User: The target is a bacterial SIMPL domain-containing protein.

Target sequence: MNSLPGFLSAAIAGALLWSNLGPIQPATSSPGSISVTGEAEVRVVPDEVLITLGVETSHRELTVAVRRNDQRTAEVIRMASAHGIQSKDIQTDYISIEPSYEDYYADPPIITGYVVRKSVVITLRDTSKFEKLLTALSEAGITNVHGVQFRTTELRKYRDQARALATKAALEKARDMAGVLDLNVGPPTSIAEDHMGWWSWYGYGWWGARGQQMTQNVVVSVEDVPIDPDSTFAPGQISVTARVSITFQMSG

Starting minibinder sequence: DNSIFIDMGLFKFLKREAERLIKKGATVKEFIDSFNRLAERVDDEELKKQVKFFKDVFLKKLKKAQ

Co-folded model of the target and the binder:
Amino acid sequence: MNSLPGFLSAAIAGALLWSNLGPIQPATSSPGSISVTGEAEVRVVPDEVLITLGVETSHRELTVAVRRNDQRTAEVIRMASAHGIQSKDIQTDYISIEPSYEDYYADPPIITGYVVRKSVVITLRDTSKFEKLLTALSEAGITNVHGVQFRTTELRKYRDQARALATKAALEKARDMAGVLDLNVGPPTSIAEDHMGWWSWYGYGWWGARGQQMTQNVVVSVEDVPIDPDSTFAPGQISVTARVSITFQMSG
Amino acid sequence: DNSIFIDMGLFKFLKREAERLIKKGATVKEFIDSFNRLAERVDDEELKKQVKFFKDVFLKKLKKAQ
């Protein structure tokens, strides 16, 4: 079915249309090419936990709300220090102050109190102490932890490994496909890395189910983690992934 | 951003349940089954993830007590 592009103008007469379509040079054919995507996952045991929490206080008087916030923040910092967390691993954000209104639409609005919020970010470098730290935060009256992120201090190293494995997986796919057609894979003409968002979770099996929705992937564990219901360690492995799209020339 | 929200009320509940099971001398299987049932009763997907997350955390504590 040879359809011409729909850019033909109805104002052009049919005879003029044929003369304008003289010998059409087909687009210059390039050598055959094969485009593939390789994916790889490197599973690592995290060596850090980043914990983001909010310290919230409220009171009718701003100075009281701020003072209480400072007191609660100091308690959180003291408790973190008691669990071996150094001051360089505790960061506080700016104080956020929001007035509370009896009638927001009054003219002028009537302020009845203040809510003071401060974010505290704790870096826990001994992941085995995570549950103890959460318990201590709960006892200090923290109601919400806004984020817990398990990560590795060697992320670049594992990303480089994942990229290499993804690239190898792409090449193997290209060779397999070309081989069915009795062709050979030539040099790559383009390589692009897709930046994937990934979610780190404590628990390695959960992430693997997502990978089954895609092409065959290479999965490598950097450390052997026993899959044994009797294990005393409930390992959180984070997935460092890479996805690489490569176009190869074909030859043969 | 790859971060996990933690509801500290749910954390306290799950911690209490884990400690109860440990005090009873629950097996690993009984512990996992109990937390899986708790996860099934939660409709919110984020809270369900939290139950599963703490199942793994507290399982370590159970195994250490045995």

Expert: All structures and binding effects discussed here come from computation, not measurement.

User: In the binder, Gly9 grazes target Thr143, Val28 grazes target Asp230, and Phe58 rests on target Glu131. Does G9K/V28E/F58L raise, lower, or preserve binding?

Expert: It lowers predicted binding, and no reliable bound arrangement emerges. Losing the ring against Glu131 may hurt, as may either new charge. The starting design remains the parent sequence.

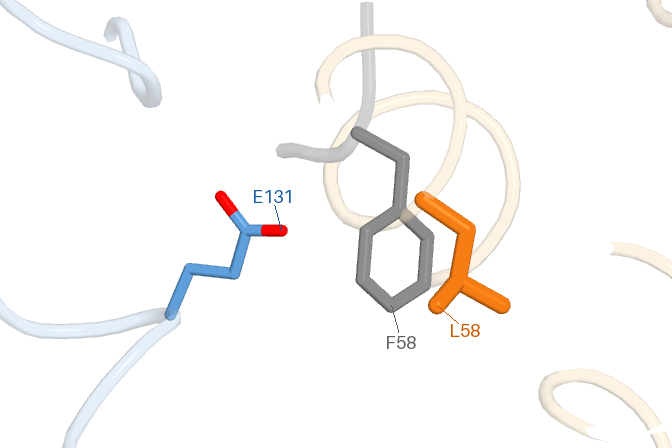
F58L beside target Glu131, with the old side chain gray, the new one orange and target residues blue. In every panel, a dashed line is a polar contact in that particular model; a bond that most other predictions lack is treated as absent in the text.

User: In the binder's third helix, Phe54 touches target Leu134, while Lys55 has no lasting contact. Should I expect F54L/K55M to leave binding intact, or change it?

Expert: Expect a change for the better. Neither new residue holds a target contact, but binder Phe5 gains target His146 and binder Val57 gains target Phe130. The pair may help neighboring residues settle against the target. This design becomes the parent sequence.

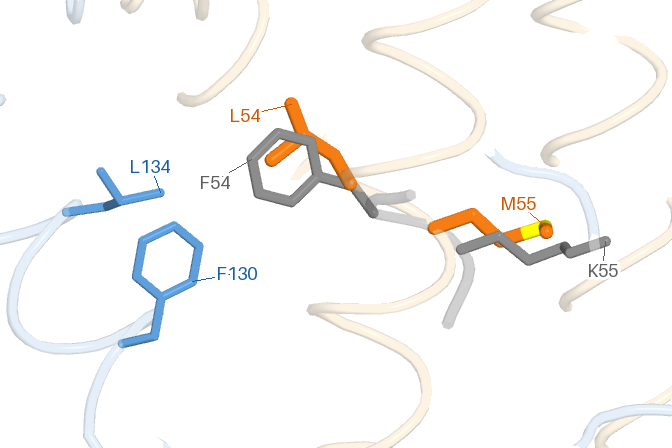
F54L/K55M with target Phe130 and Leu134.

User: Binder Met8 nestles against target Leu134, Ser138 and Ile142 through Val145, with a backbone hydrogen bond to Thr143. Binder Phe53 meets target Phe130 and Phe150, and binder Phe58 meets target Glu131. Would M8H/F53D/F58S mature affinity?

Expert: No, it sharply erodes predicted affinity, leaving no convincing complex. Each swap turns a hydrophobic contact residue polar, which probably costs packing, though their shares cannot be separated.

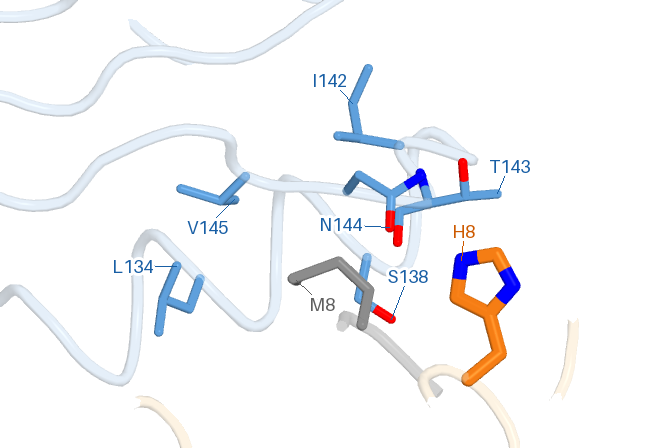
M8H overlaid on the parent's pose, with target Leu134, Ser138 and Ile142 through Val145.

User: Binder Asn2 lies against target Trp199, and binder Val57 against target Phe130 and Glu131. Indicate whether N2M/V57W raises, lowers, or preserves binding.

Expert: It lowers predicted binding greatly, and the binder's placement becomes uncertain. Tryptophan may be too large for the space valine occupies, although N2M could contribute.

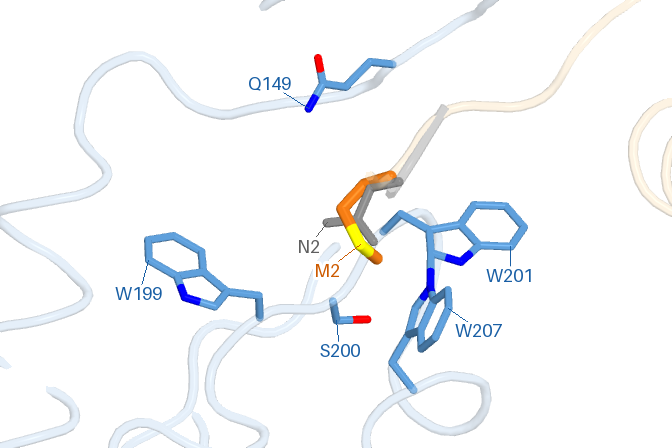
N2M with target Gln149, Trp199, Ser200, Trp201 and Trp207.

User: Binder Asp56 skims target Gly203, Tyr204 and Phe233, while binder Leu59 has no regular partner on the target. Should D56P/L59I leave binding intact, or change it?

Expert: It should leave it about intact, by prediction. Pro56 brushes target Tyr202 and Gly236. Binder Phe53 trades target Phe130 for Val148, and binder Ile6 loses target Leu134. Proline often disrupts helices but seems tolerated at this point in the third. Neither swap is kept.

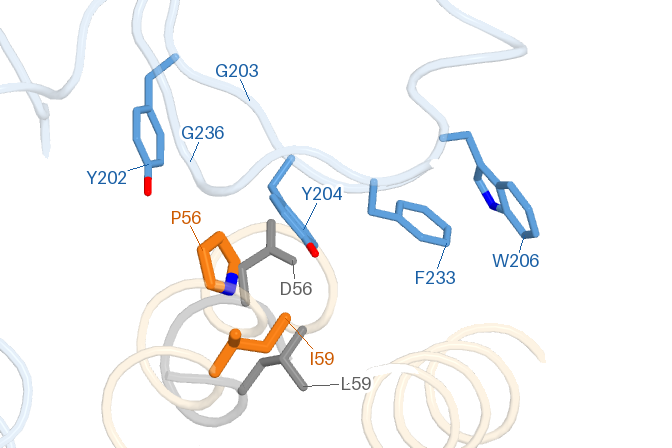
D56P/L59I with target Tyr202, Gly203, Tyr204, Phe233 and Gly236.

User: Phe5, in the binder's opening loop, contacts target Asn144 and His146, and binder Lys12 contacts target Ser138. Would F5I/K12E count as affinity-maturing?

Expert: No, it erodes modelled affinity. Ile5 only grazes target Val145 and His146, and binder Met8 loses target Leu134. Glu12 stays against Ser138 and adds a hydrogen bond to it, which apparently cannot offset the looser packing or a possible cost of reversing the charge.

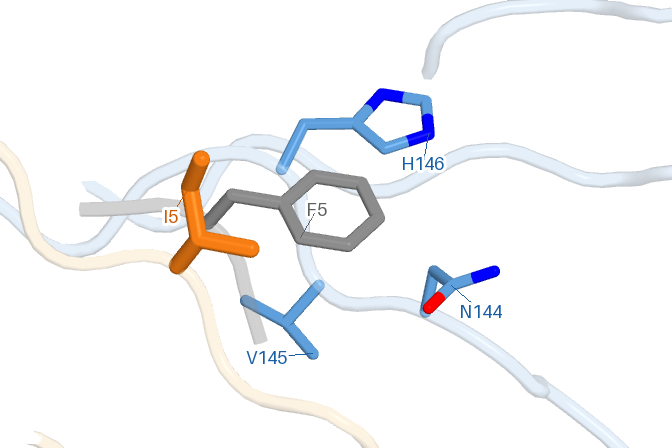
F5I with target Asn144, Val145 and His146.

User: Binder Met8 sits among target Leu134, Ser138 and Ile142 through Val145, binder Phe58 leans on target Glu131, and binder Leu59 lacks a stable contact. Does M8L/F58M/L59V raise, lower, or preserve binding?

Expert: It lowers computed binding steeply, with no dependable complex. All the swaps stay hydrophobic, so shape probably matters. Every design replacing Phe58 has fared worse, which makes that ring a suspect, though it never changes alone.

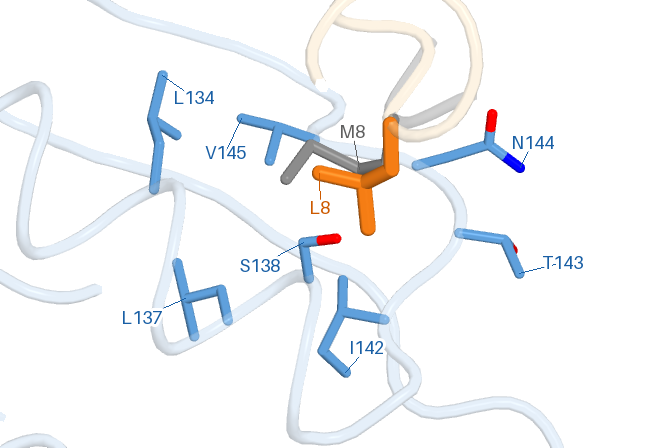
M8L superimposed on the parent's pose, with target Leu134, Leu137, Ser138 and Ile142 through Val145.

User: Binder Met8 occupies that same patch, and binder Lys63 just reaches target Ser231. Should I expect M8R/K63R to leave binding intact, or change it?

Expert: Expect a large change for the worse, with no trustworthy placement of the binder. K63R is conservative and peripheral, so the likelier cause is the charge Arg8 brings to a largely hydrophobic patch.

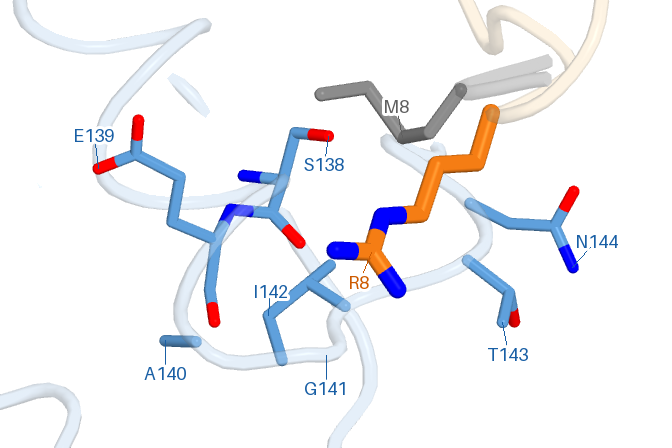
M8R laid onto the parent's pose, with target Ser138 through Asn144.

User: Binder Ser3 touches target Gly147 and Gln149, and binder Lys52 touches target Gly205 and Trp206. Would S3M/K52M mature affinity?

Expert: No, predicted affinity stays roughly flat. The binder shifts, with Met3 keeping the same partners and Met52 lying against target Trp206 and Trp207. Extra hydrophobicity here seems to rearrange contacts without improving them, and the parent sequence stands.

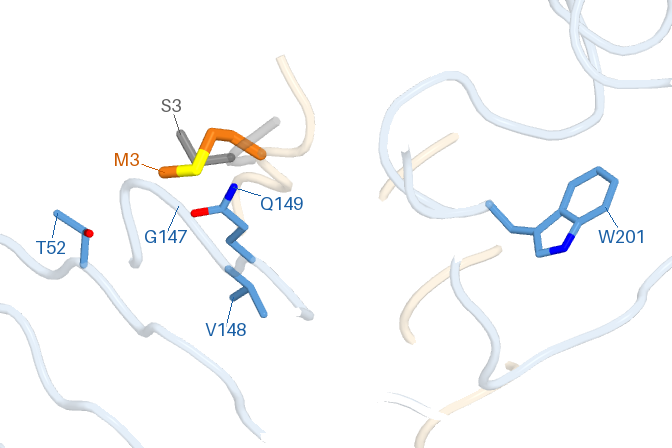
S3M with target Thr52, Gly147, Val148, Gln149 and Trp201.

User: Binder Met8 covers the patch around target Ile142, binder Phe11 presses on target Leu134 and Thr135, and binder Asp56 brushes target Gly203, Tyr204 and Phe233. Indicate whether M8N/F11I/D56I raises, lowers, or preserves binding.

Expert: It lowers predicted binding severely, and no clear binding mode remains. A polar residue at 8 and a smaller one at 11 plausibly undermine the first helix's contact face, though D56I may also matter.

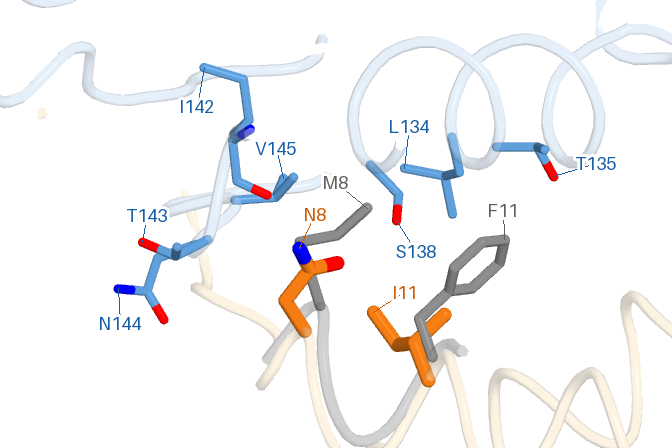
M8N/F11I overlaid on the parent's pose, with target Leu134, Thr135, Ser138 and Ile142 through Val145.

User: Binder Phe11 rests on target Leu134 and Thr135, while binder Lys63 skims target Ser231. Should F11S/K63I leave binding intact, or change it?

Expert: The prediction is a change much for the worse, without a credible complex. Since Lys63 makes so little contact, the likelier cause is that small, polar serine cannot cover the target helix as phenylalanine does.

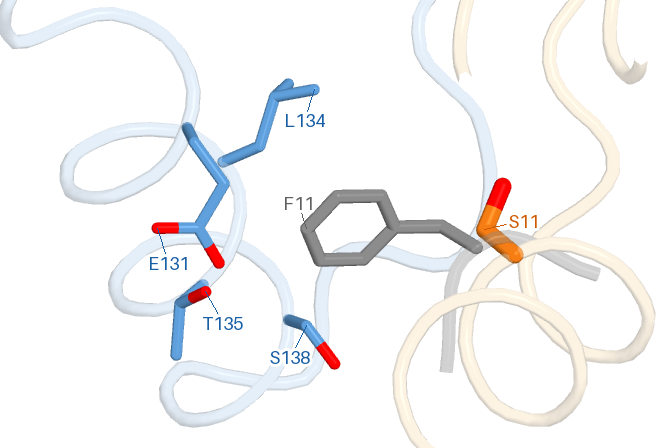
F11S placed on the parent's pose, with target Glu131, Leu134, Thr135 and Ser138.

User: Binder Met8 contacts target Leu134, Ser138 and Ile142 through Val145, binder Lys12 meets target Ser138, and binder Asp56 grazes target Gly203, Tyr204 and Phe233. Would M8L/K12M/D56P be considered affinity-maturing?

Expert: Yes, it matures predicted affinity by a wide margin and becomes the parent sequence. Leu8 keeps methionine's contacts, including the backbone hydrogen bond, and adds target Leu137. Met12 spans target Thr135 and Ser138, and Pro56 settles against target Tyr202 and Phe233.

Binder Phe11 and Lys15 gain target Glu131, although binder Glu19 now brings a like charge near it. Binder Ile6, Phe53 and Val57 lose target Leu134, Phe130 and Glu131, respectively.

Better nonpolar packing may explain the gain, but no single swap can take the credit. Leu8 is evidently acceptable, so the trouble with M8L/F58M/L59V probably lies in the other swaps or the combination.

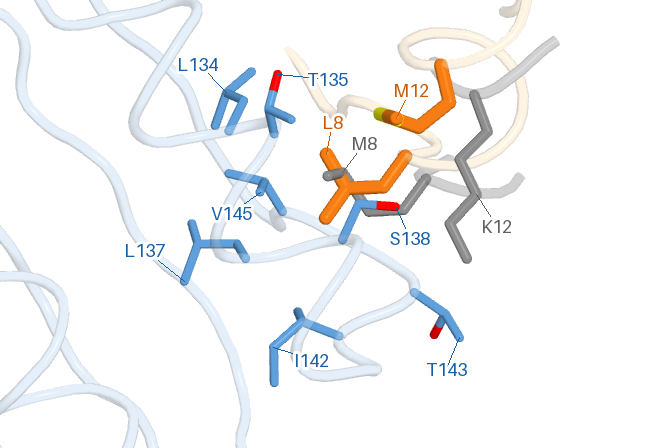
M8L/K12M with target Leu134, Thr135, Leu137, Ser138, Ile142, Thr143 and Val145.

User: Binder Val57 now touches target Phe130, and binder Lys64 has no persistent contact. Does V57F/K64Y raise, lower, or preserve binding?

Expert: It lowers modelled binding greatly, and the binder finds no definite placement. Together with N2M/V57W, this suggests position 57 lacks room for an aromatic ring, although neither design isolates that swap.

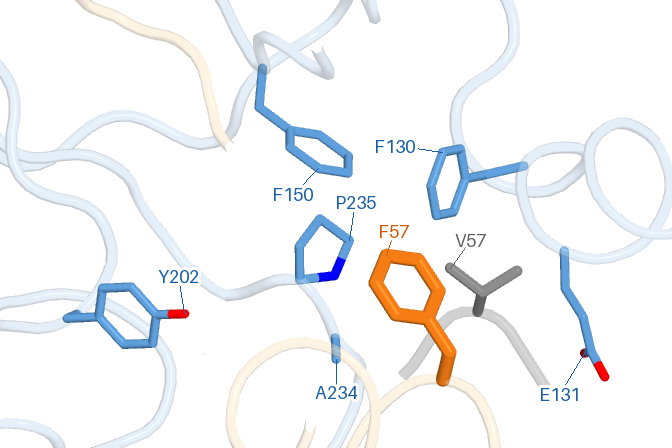
V57F with target Phe130, Glu131, Phe150, Tyr202 and Pro235.

User: Binder Leu8 lies among target Leu134, Leu137, Ser138 and Ile142 through Val145, and Ile32, in the binder's second helix, meets target Phe233. Should I expect L8K/I32V to leave binding intact, or change it?

Expert: Expect it to become far worse, with no reliable arrangement. Like arginine, lysine at 8 would probably have to shed water from its charge to sit there. Shortening Ile32 may add to the loss.

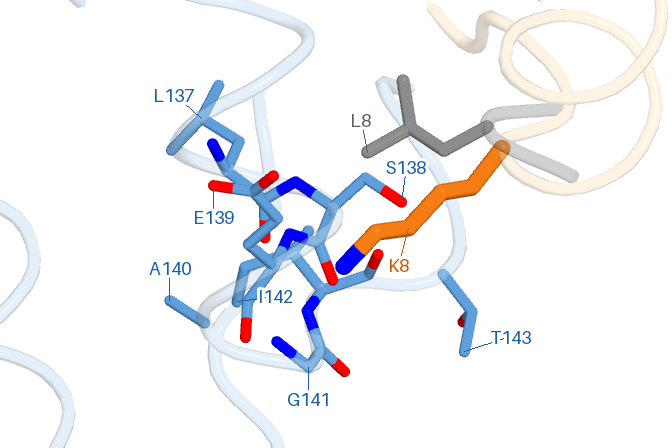
L8K overlaid on the parent's pose, with target Leu137 through Thr143.

User: Binder Leu8 fills that same site, binder Phe11 contacts target Glu131, Leu134 and Thr135, and binder Lys49 lies on target Trp207. Would L8P/F11L/K49E mature affinity?

Expert: No, it heavily erodes computed affinity, leaving the complex unresolved. Proline lacks an amide hydrogen and could disrupt the backbone bond to target Thr143. Losing the ring at 11 or reversing the charge at 49 could also hurt.

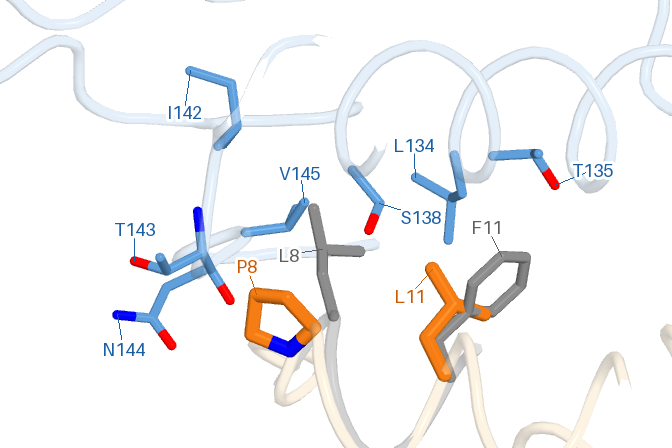
L8P/F11L superimposed on the parent's pose, with target Leu134, Thr135, Ser138 and Ile142 through Val145.

User: Binder Phe5 sits against target Asn144 and His146. Indicate whether F5P raises, lowers, or preserves binding.

Expert: It raises predicted binding, and this design becomes the parent sequence. Pro5 keeps only His146. Binder Ile6 gains packing against target Val145, and binder Val57 against target Phe150, while binder Leu8 loses target Leu134, Leu137 and Ser138. As the only swap, F5P earns the credit. Proline may hold the loop in a shape suited to the neighboring target strand, which isoleucine would not enforce.

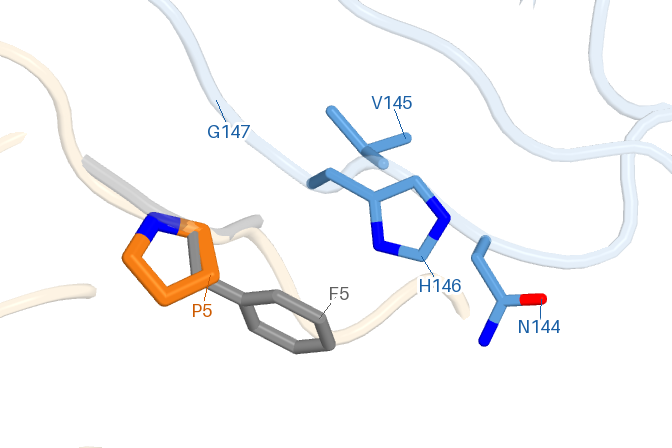
F5P with target Asn144 through Gly147.

User: Binder Asn2 skims target Val148, Gln149 and Ser200, and binder Phe11 covers target Glu131, Leu134 and Thr135. Binder Phe53 lies against target Val148, Phe150 and Trp201, with a backbone hydrogen bond to that tryptophan. Should N2I/F11I/F53V leave binding intact, or change it?

Expert: It is predicted to change greatly for the worse, and no believable complex forms. Trading two aromatic rings for smaller branched side chains probably leaves gaps where the binder's first and third helices meet the target, though no one swap can be singled out.

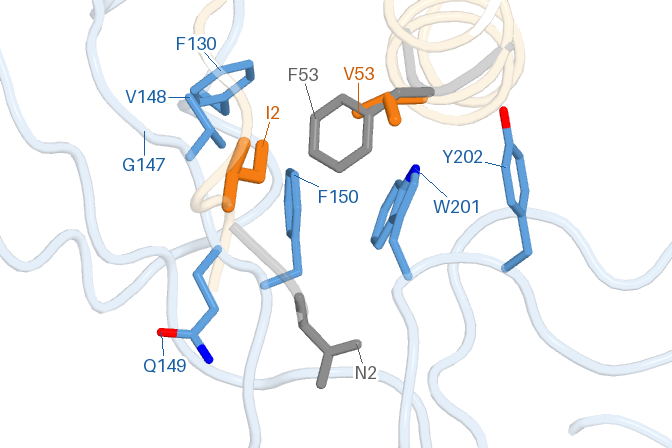
N2I/F53V laid onto the parent's pose, with target Phe130, Gly147 through Phe150, Trp201 and Tyr202.

User: Binder Ser3 hydrogen-bonds to the backbone of target Val148, and binder Leu8 touches target Ile142 and Val145. Would S3Q/L8V mature affinity?

Expert: No, it erodes predicted affinity. Gln3 hydrogen-bonds to target Thr52 and rests on Gly147, while Val8 meets target Ser138 and Thr143. Binder Met12 gains target Ser138, but binder Pro56 loses target Trp201. Valine may be too short to reach leucine's hydrophobic partners, and losing serine's bond may also count.

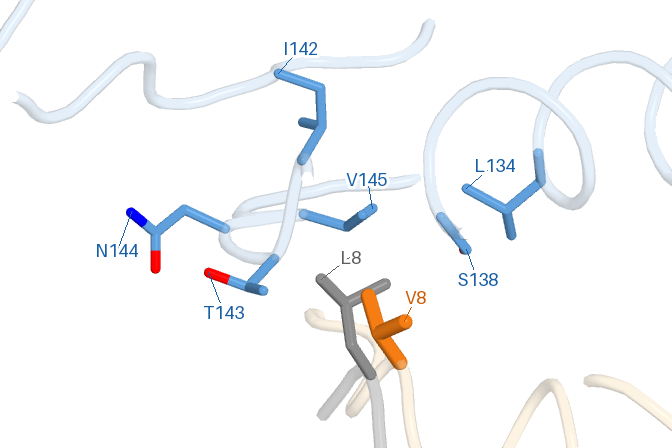
L8V with target Leu134, Ser138 and Ile142 through Val145.

User: Which design comes out best overall?

Expert: The one carrying F54L/K55M, M8L/K12M/D56P and F5P. It is predicted to bind far better than the start, and its interface is modelled with confidence.

Final sequence: DNSIPIDLGLFMFLKREAERLIKKGATVKEFIDSFNRLAERVDDEELKKQVKFLMPVFLKKLKKAQ

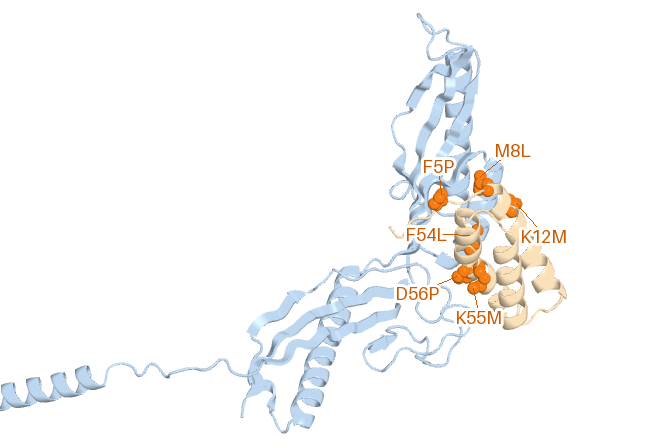
The whole final complex, with the target pale blue, the binder pale orange and the side chains that differ from the start as orange spheres.

User: What does this target want from a binder?

Expert: The predictions favor an opening loop that pairs with the target's strand, with binder Ile4 and Ile6 making backbone hydrogen bonds to target Val148 and Val145, and a proline between them. On the binder's first helix, they favor a mid-sized hydrophobic residue at 8, leucine or methionine, against target Ile142 and Val145, and phenylalanine at 11 over target Leu134 and Thr135.

On the binder's third helix, they favor Phe53 against target Val148, Phe150 and Trp201, a compact Val57 against target Phe130 and Phe150, and Phe58 beside target Glu131, which also forms a salt bridge with binder Lys61. Binder Pro56 fits against the target loops around Trp201 and Pro235, though its benefit, like that of binder Leu8, Met12, Leu54 and Met55, is never isolated.

The predictions argue against polar or charged residues, proline or valine at binder position 8, against losing the rings at 11, 53 or 58, and against aromatic bulk at 57. Each warning rests on designs with several swaps, so the recurring patterns deserve more trust than any single case.